Scientist: The target is DUF968 domain-containing protein.
Target sequence: MKAKAVSKHMQRVAALPCCLCGAMPVELHHIREGQGASQRAGDMLVIPLCPACHRGPKGVHGDKTMLRIRKASEMDLLNETLTKVFA
Starting binder: MKKIEERLKEIREDPELEKLFIKQFGLIFVNLSKKRGLSKKERIEFFNFYTKFFKEAIKDAKIFKEFLKEIKSLFNEKTYKFRKDFIKKLLKI

Structure prediction before any mutation:
Amino acid sequence: MKAKAVSKHMQRVAALPCCLCGAMPVELHHIREGQGASQRAGDMLVIPLCPACHRGPKGVHGDKTMLRIRKASEMDLLNETLTKVFA
Amino acid sequence: MKKIEERLKEIREDPELEKLFIKQFGLIFVNLSKKRGLSKKERIEFFNFYTKFFKEAIKDAKIFKEFLKEIKSLFNEKTYKFRKDFIKKLLKI
Repeated sequence: MKAKAVSKHMQRVAALPCCLCGAMPVELHHIREGQGASQRAGDMLVIPLCPACHRGPKGVHGDKTMLRIRKASEMDLLNETLTKVFA
Repeated sequence: MKKIEERLKEIREDPELEKLFIKQFGLIFVNLSKKRGLSKKERIEFFNFYTKFFKEAIKDAKIFKEFLKEIKSLFNEKTYKFRKDFIKKLLKI
């Protein structure tokens, strides 16, 4: 039950375009902002990113240029993502 | 049924899903409030407030939209103080 509800949420997020550039398909990035020693947020707190924006050299795991261009924090992107899932 | 109402119904009908949302946002609140220098008492107060806010938000789409705006405000302490009083009035706490 718990795993199915979490999986459904993640599937809904995965159906959204990249929250930085709009590309499809996307990977799910667990929020790192606001995390302490546990290192990343749980499965309900994910945002959709194309491979380039997620793991590419200018992406969130790279030098974060794409975040700076959007002038957005990961929490801003999470809020947008949840708004779209719940819209 | 609108999408938001369907999603909120899913959360209301699954107490474990509700708990997961509260826990995962609570971790963010604890870590952010520590970075902002809030005392242990203030952090507990904020966590309890957001827990009550979320529980009311899953009952009412208009309140849930306000909850999402509050998440966006978490990084602006000045704005957060102002909205906290407004939200308390909205929730009649």
Whenever we speak of binding here, we mean what a computer model predicts, for structures and outcomes alike, and not something measured at the bench.

Scientist: The first step pairs Leu8 to Lys with Phe75 to Tyr. In the parent, Leu8 on helix 1 packs against the target's Phe86, and Phe75 on helix 4 against the target's Met75. Is the double variant a stronger binder?

Colleague: No, it's predicted to be a much weaker one, so the parent stays. The model can't place the variant reliably, so there are no new contacts to read. One likely problem is that Lys8 puts a charge where a greasy side chain met Phe86, though the two mutations can't be separated.

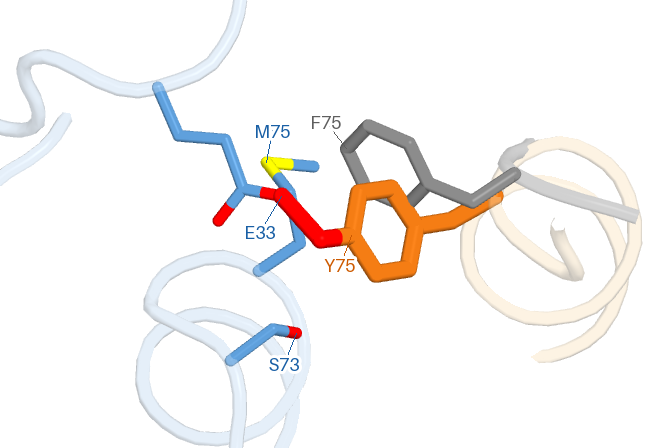
Phe75 to Tyr on the binder, with the old side chain in gray, the new one in orange and the target's Glu33, Ser73 and Met75 in blue. In every panel, a dashed line is a polar contact in that particular model; the text goes by what most predictions agree on, which may be fewer bonds.

Scientist: Next, on the same parent, Arg7 to Asp with Phe64 to Val. Arg7, on helix 1, lies along the target's Arg12 and Phe86 and hydrogen-bonds to the backbone of Val85. Phe64, on helix 4, also packs on Phe86. Estimate whether this pair improves, impairs or maintains binding.

Colleague: Likely impairs it, and badly; the parent is kept. Again the model gives no dependable placement. Asp7 would swap a like charge near the target's Arg12 for an opposite one, yet that doesn't rescue the prediction. Perhaps both new side chains are simply too short to cover Phe86 as the old ones did.

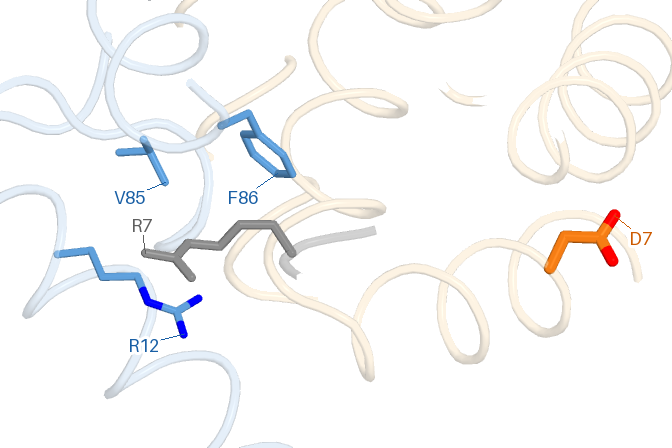
Arg7 to Asp, laid onto the earlier design's pose, with the target's Arg12, Val85 and Phe86.

Scientist: What about Ile4 to Val plus Arg7 to His? Ile4, near the start of helix 1, only grazes the target's Phe86 and Ala87, while Arg7 has the contacts we just went through. Does the pair make this a better binder?

Colleague: No, a far worse one by prediction, and the parent carries on. The interface can't be read with any confidence. Since Ile4 does so little, my suspicion falls on His7, which is shorter than Arg and may not reach the backbone of Val85. That's only an inference, because both residues changed.

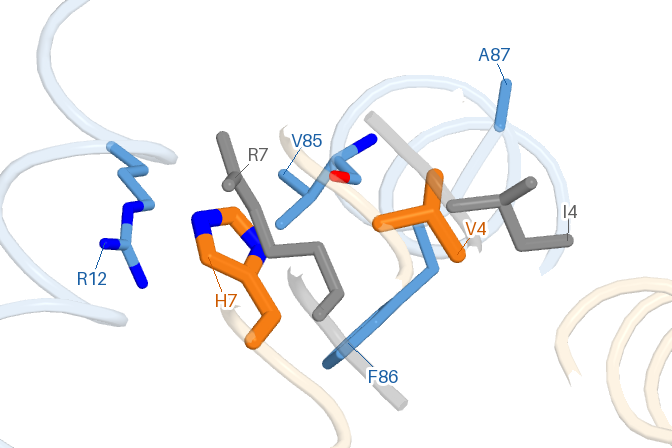
Arg7 to His and Ile4 to Val, beside the target's Arg12, Val85, Phe86 and Ala87.

Scientist: The following step joins Arg7 to Met with Gln24 to Phe. Gln24 sits on helix 2, packs on the target's Gly42, Met44 and Leu45, and hydrogen-bonds to the backbone of Met44. How would you describe the impact on binding?

Colleague: Negative, most likely: a plain loss, though not among the largest. The parent remains. The modelled position is too uncertain to list contacts. Met7 is long enough to cover a greasy surface, but it can't hydrogen-bond, so the link to Val85 would go. That may be part of the cost.

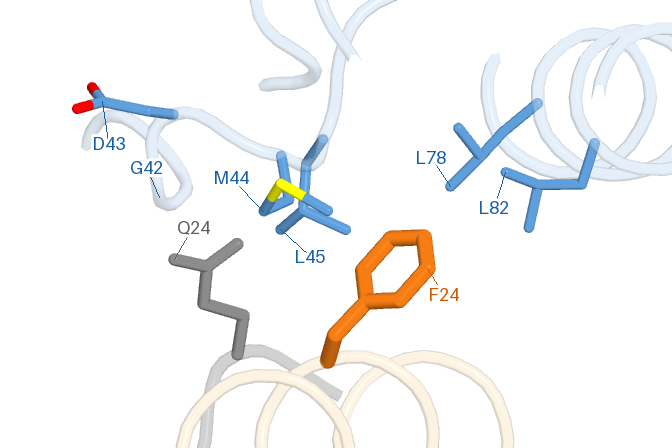
Gln24 to Phe, near the target's Gly42, Asp43, Met44, Leu45, Leu78 and Leu82.

Scientist: Now Arg7 to Tyr together with Glu10 to Pro. Glu10, one turn further along helix 1, forms salt bridges with the target's Lys8 and Arg12. Up, down or flat?

Colleague: Down, and steeply, in the prediction. We stay with the parent. No trustworthy arrangement comes out of the model. Proline tends to disrupt a helix and carries no charge for Lys8 and Arg12, so it's a likely culprit, but Tyr7 changes at the same time.

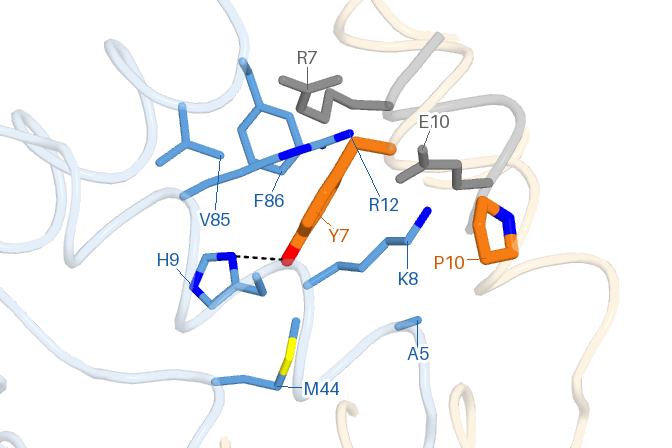
Arg7 to Tyr and Glu10 to Pro, with the target's Ala5, Lys8, His9, Arg12, Met44, Val85 and Phe86.

Scientist: I'm planning to introduce Glu10 to Phe and Leu17 to Asn. Leu17, on helix 2, packs on the target's Ala5 and Met44, and Glu10 still has its two salt bridges. What happens to binding?

Colleague: Predicted binding decreases sharply, so the parent is unchanged. The new contacts can't be resolved. Both swaps look mismatched: Phe10 can't pair with the positive charges of Lys8 and Arg12, and Asn17 is polar where a greasy side chain was resting.

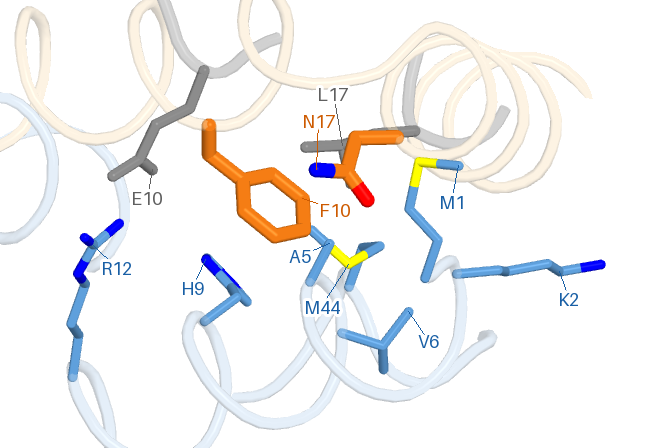
Glu10 to Phe and Leu17 to Asn, laid onto the earlier design's pose, with the target's Met1, Lys2, Ala5, Val6, His9, Arg12 and Met44.

Scientist: Suppose Glu10 becomes Arg instead, alongside Ile4 to Met. The old residues are the salt-bridging Glu10 and the lightly engaged Ile4. Is that variant a stronger binder?

Colleague: No, the model expects a much weaker one, and the parent holds. It offers no firm pose. The simplest reading is charge: Arg10 would face the target's Lys8 and Arg12 with the same sign, so attraction becomes repulsion. Met4 can't be ruled out as a contributor.

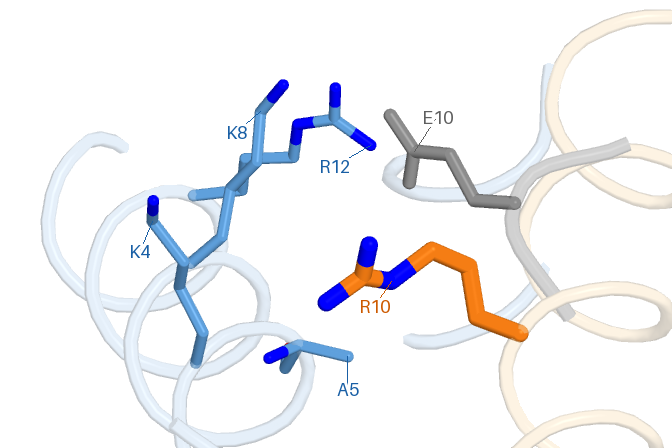
Glu10 to Arg, with the target's Lys4, Ala5, Lys8 and Arg12.

Scientist: Then Arg7 to Trp with Phe21 to Val. Phe21, on helix 2, packs on the target's Met44 and Phe86, and Arg7 keeps its usual contacts. Estimate the effect: improves, impairs or maintains?

Colleague: Likely impairs, by a wide margin, leaving the parent in place. The variant's contacts are too uncertain to describe. Val21 is smaller than Phe and has no ring to lay against Met44 and Phe86, which may hurt. Trp7 may add to the damage.

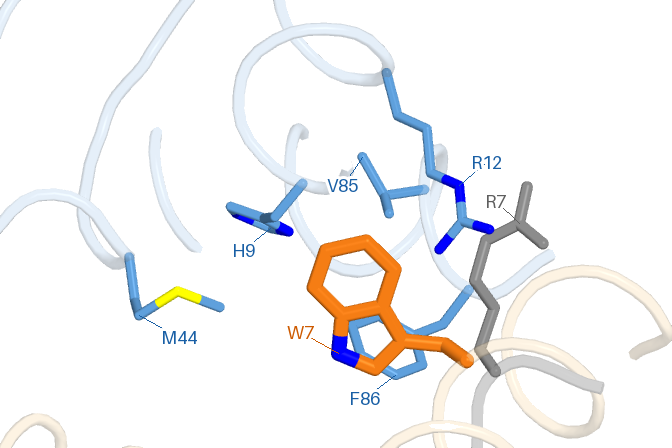
Arg7 to Trp, laid onto the earlier design's pose, with the target's His9, Arg12, Met44, Val85 and Phe86.

Scientist: Staying on helix 2, take Phe21 to Tyr with Gln24 to Thr. Phe21 touches Met44 and Phe86; Gln24 packs on Gly42, Met44 and Leu45 and hydrogen-bonds to Met44's backbone. Does this make a better binder?

Colleague: Yes, it does, by a plain margin in the prediction, and this variant becomes the parent. Tyr21 keeps both contacts, adds packing on the target's His9 and hydrogen-bonds to it. Thr24 gives up the Met44 bond and packs on Leu45 and Leu82. The whole pose shifts, bringing Phe25 onto Phe86. Tyr21 probably helps by keeping the ring and adding a polar group, but Thr24 arrived with it.

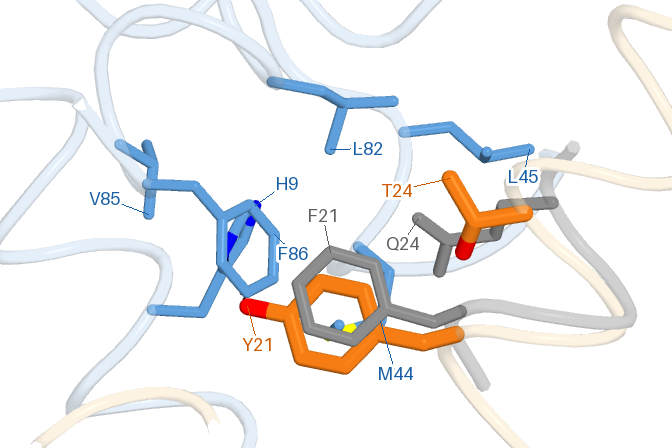
Gln24 to Thr and Phe21 to Tyr, with the old binder laid onto the new pose and the target's His9, Met44, Leu45, Leu82, Val85 and Phe86.

Scientist: On that new parent, try Tyr21 to Lys with Ile28 to Leu. Tyr21 has the His9 bond and its packing on His9, Met44 and Phe86. Ile28, also on helix 2, now packs on the target's Leu78 and Asn79. How would you describe the impact?

Colleague: Negative, most likely, and large. The parent with Tyr21 and Thr24 stays. The model doesn't commit to an interface. Lys21 replaces an aromatic ring with a flexible charged chain, a poor match for Met44 and Phe86. Ile28 to Leu is a milder change, but its share is unknown.

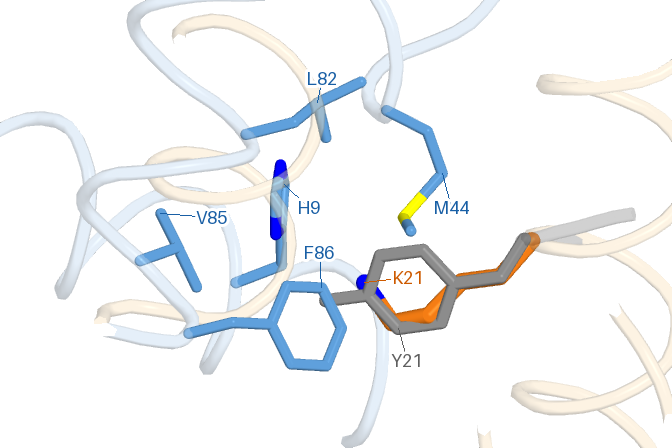
Tyr21 to Lys, laid onto the earlier design's pose, with the target's His9, Met44, Leu82, Val85 and Phe86.

Scientist: Trp at position 7 again, this time with Leu20 to Val. Arg7 is still on Arg12, Phe86 and the backbone of Val85, and Leu20 on helix 2 packs on the target's Met44. Up, down or flat?

Colleague: Down, by a lot, as the model has it; no change of parent. It can't settle the contacts. Trp7 is bulky and lacks Arg's positive charge, so it may not fit the space Arg7 fills. Val20, shorter than Leu, could also cost something at Met44.

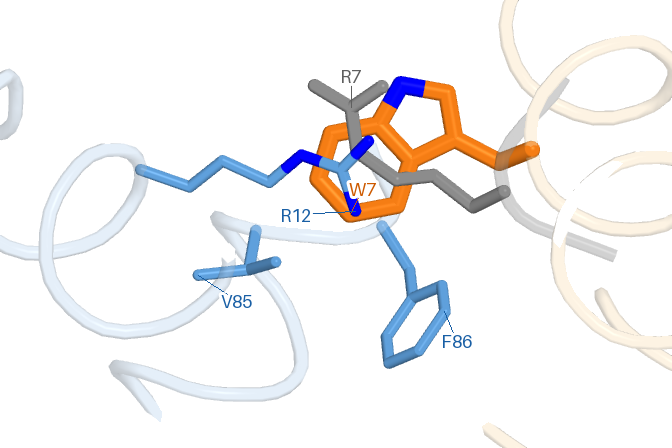
Arg7 to Trp, with the target's Arg12, Val85 and Phe86.

Scientist: I'm planning to introduce Leu17 to Met and Phe25 to Tyr. In the current parent, Leu17 packs on the target's Ala5, and Phe25 on Leu82 and Phe86. What happens to binding?

Colleague: Predicted binding increases, clearly, and this becomes the parent. Met17 still packs on Ala5, while Tyr25 keeps Leu82 but loses Phe86. The gains are next door: Leu20 reaches Val6, Tyr21 reaches Leu82, and Leu68 on helix 4 reaches Thr83. The mutated residues' own contacts don't explain the improvement; better-seated neighbours might.

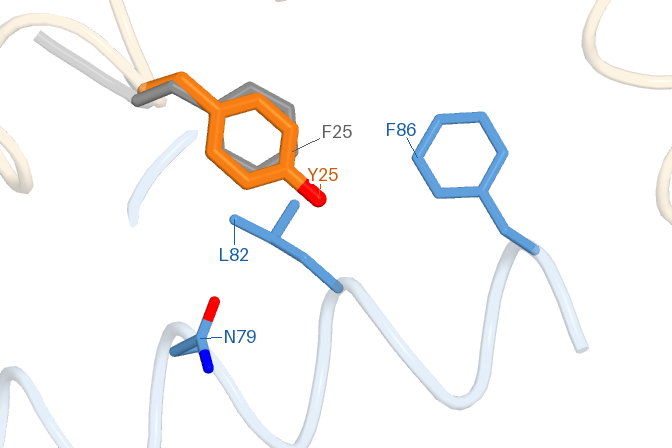
Phe25 to Tyr, with the target's Asn79, Leu82 and Phe86.

Scientist: From here, Ile4 to Phe with Phe75 to Ala. Ile4 now shares a backbone-to-backbone hydrogen bond with the target's Phe86, and Phe75 packs on Met75, Asp76 and Asn79. Is the variant a stronger binder?

Colleague: No, it's a weaker one in the prediction, and the parent stands. Phe4 packs on Phe86, but Ala75 just brushes Asn79. Lys35 picks up a salt bridge with the target's Asp76, while Tyr21 loses Leu82. Ala is probably too small to fill the space Phe75 occupied, and the gains elsewhere don't make up for it.

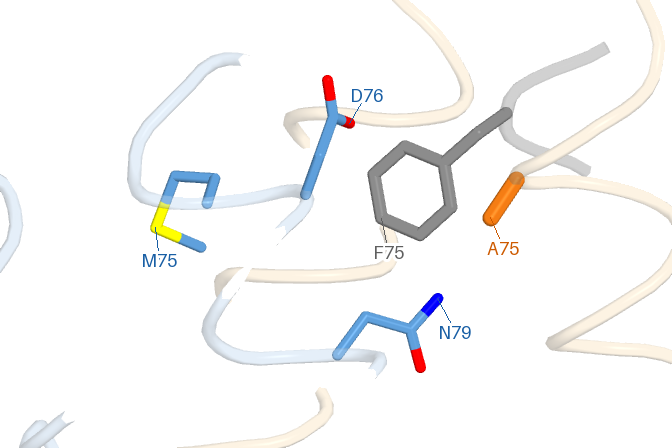
Phe75 to Ala, with the target's Met75, Asp76 and Asn79.

Scientist: Next, Tyr25 to Ile with Ile71 to Asn. Tyr25 packs on the target's Leu82, and Ile71 on helix 4 lightly touches Asn79. Estimate whether binding improves, weakens or holds.

Colleague: Likely weakens, heavily, so the parent is retained. Asn71 gains a hydrogen bond to the target's Thr83, yet Ile25 scarcely meets Leu82. The pose moves too: Thr24 loses Leu82, and Phe75 loses Met75 and Asp76. Ile has no aromatic ring to spread over Leu82, which may be why the helix sits less well.

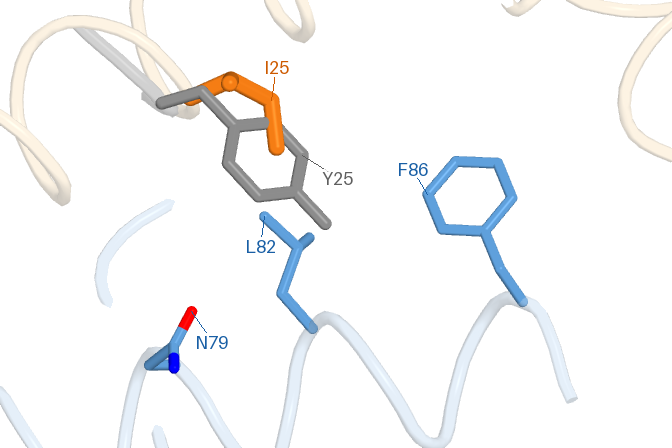
Tyr25 to Ile, with the target's Asn79, Leu82 and Phe86.

Scientist: Does Ile4 to Tyr with Arg7 to Ala make a better binder? Ile4 has its backbone bond to Phe86, and Arg7 its packing on Arg12 and Phe86 and its bond to Val85's backbone.

Colleague: No, a worse one by prediction, and the parent is kept. Tyr4 packs on Phe86 and Ala87, but Ala7 touches only Phe86. Lys3 also loses a hydrogen bond to Ala87's backbone, and Leu68 loses Thr83. Ala7 is too short and nonpolar to replace Arg's reach, which probably outweighs what Tyr4 adds.

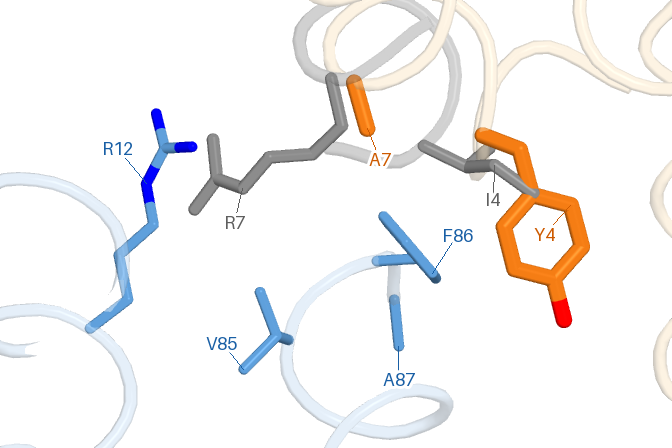
Arg7 to Ala and Ile4 to Tyr, with the target's Arg12, Val85, Phe86 and Ala87.

Scientist: Now two on helix 4: Phe64 to Leu and Lys72 to Phe. Phe64 packs on the target's Phe86, and Lys72 hardly meets Asn79. How would you describe the impact?

Colleague: Negative, most likely, to a plain degree; the parent is unchanged. Leu64 still packs on Phe86 and Phe72 still only skims Asn79. Salt bridges appear from Glu10 to Lys8 and from Lys35 to Asp76, while Leu20 loses Val6. The contacts don't really account for the drop. Losing the ring at 64 is one possibility.

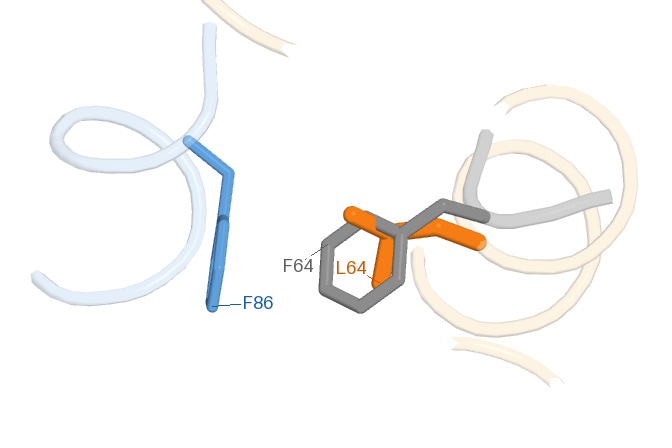
Phe64 to Leu, with the target's Phe86.

Scientist: Arg7 to Phe with Glu10 to Asp, then. Arg7 is as before, and Glu10 currently has a salt bridge with Arg12. Up, down or flat?

Colleague: Down, far down, in the prediction. The parent remains. Phe7 packs on Phe86 alone, whereas Asp10 bridges both Lys8 and Arg12. Meanwhile Ile11 loses Phe86, Leu68 loses Thr83 and Phe75 loses Met75. With the salt bridges intact, the likelier fault is Phe7, which can't hydrogen-bond to Val85's backbone.

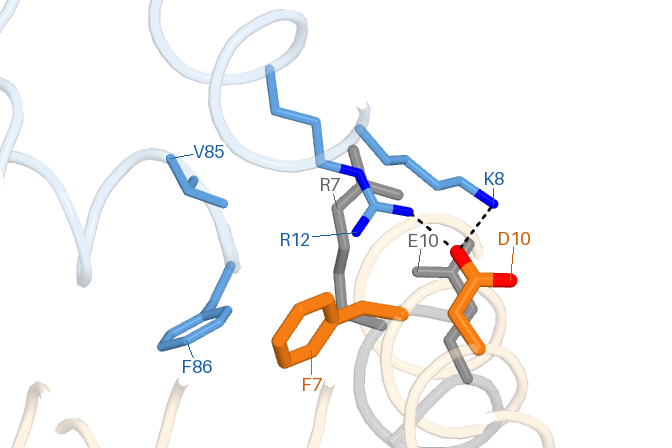
Arg7 to Phe and Glu10 to Asp, with the target's Lys8, Arg12, Val85 and Phe86.

Scientist: I'm planning to introduce Asn31 to Tyr and Lys72 to Asn. Asn31, towards the end of helix 2, packs on the target's Met75; Lys72 barely reaches Asn79. What happens to binding?

Colleague: Predicted binding increases, plainly, and this variant is the new parent. Tyr31 keeps Met75 and adds a hydrogen bond to the target's Ser73. Asn72 hydrogen-bonds to Asn79, and Ile28 gains Met75. Tyr offers both a ring and a polar group, which may suit this mixed patch, though Asn72 could share the credit.

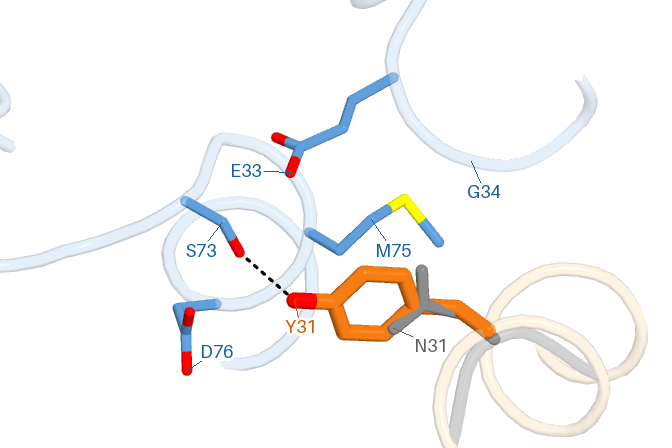
Asn31 to Tyr, with the target's Glu33, Gly34, Ser73, Met75 and Asp76.

Scientist: So which design is the overall best?

Colleague: That last one, predicted to be far better than the start. It carries Leu17 to Met, Phe21 to Tyr, Gln24 to Thr, Phe25 to Tyr, Asn31 to Tyr and Lys72 to Asn.
Final binder: MKKIEERLKEIREDPEMEKLYIKTYGLIFVYLSKKRGLSKKERIEFFNFYTKFFKEAIKDAKIFKEFLKEINSLFNEKTYKFRKDFIKKLLKI

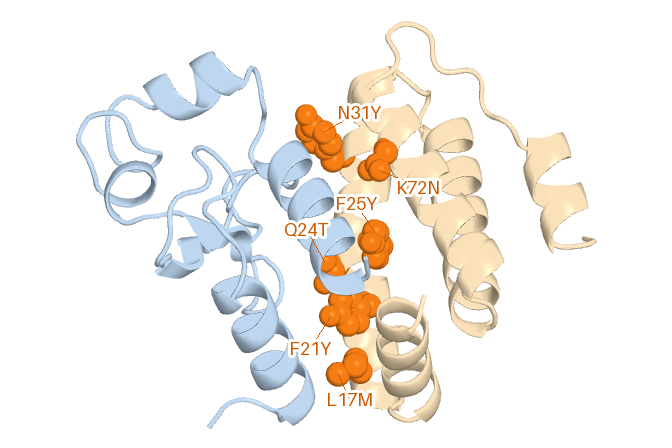
The whole final complex, with the target in pale blue, the binder in pale orange and the side chains that differ from the start as orange spheres.

Scientist: What does this target want from a binder?

Colleague: The predictions favor greasy and aromatic side chains around the target's Phe86, with Leu8, Ile11, Tyr21 and Phe64 all packing there. They favor Arg at 7: every replacement tried, whether acidic, aromatic, greasy or small, came out worse, though always with a second mutation. An acid at 10 suits the target's Lys8 and Arg12, and Glu is the safer choice. On helix 2, Tyr at 21, 25 and 31 appears in the improved designs, combining a ring with polarity, while Met17 and Thr24 are tolerated at least. On helix 4, keep Phe at 75 for Met75, Asp76 and Asn79, and a small polar Asn at 72. Avoid positive charge at 8, 10 or 21, proline at 10, and shrinking 64 or 75. Most of this comes from paired changes, so single mutations would sharpen it, and whether any of these designs really binds is still unknown.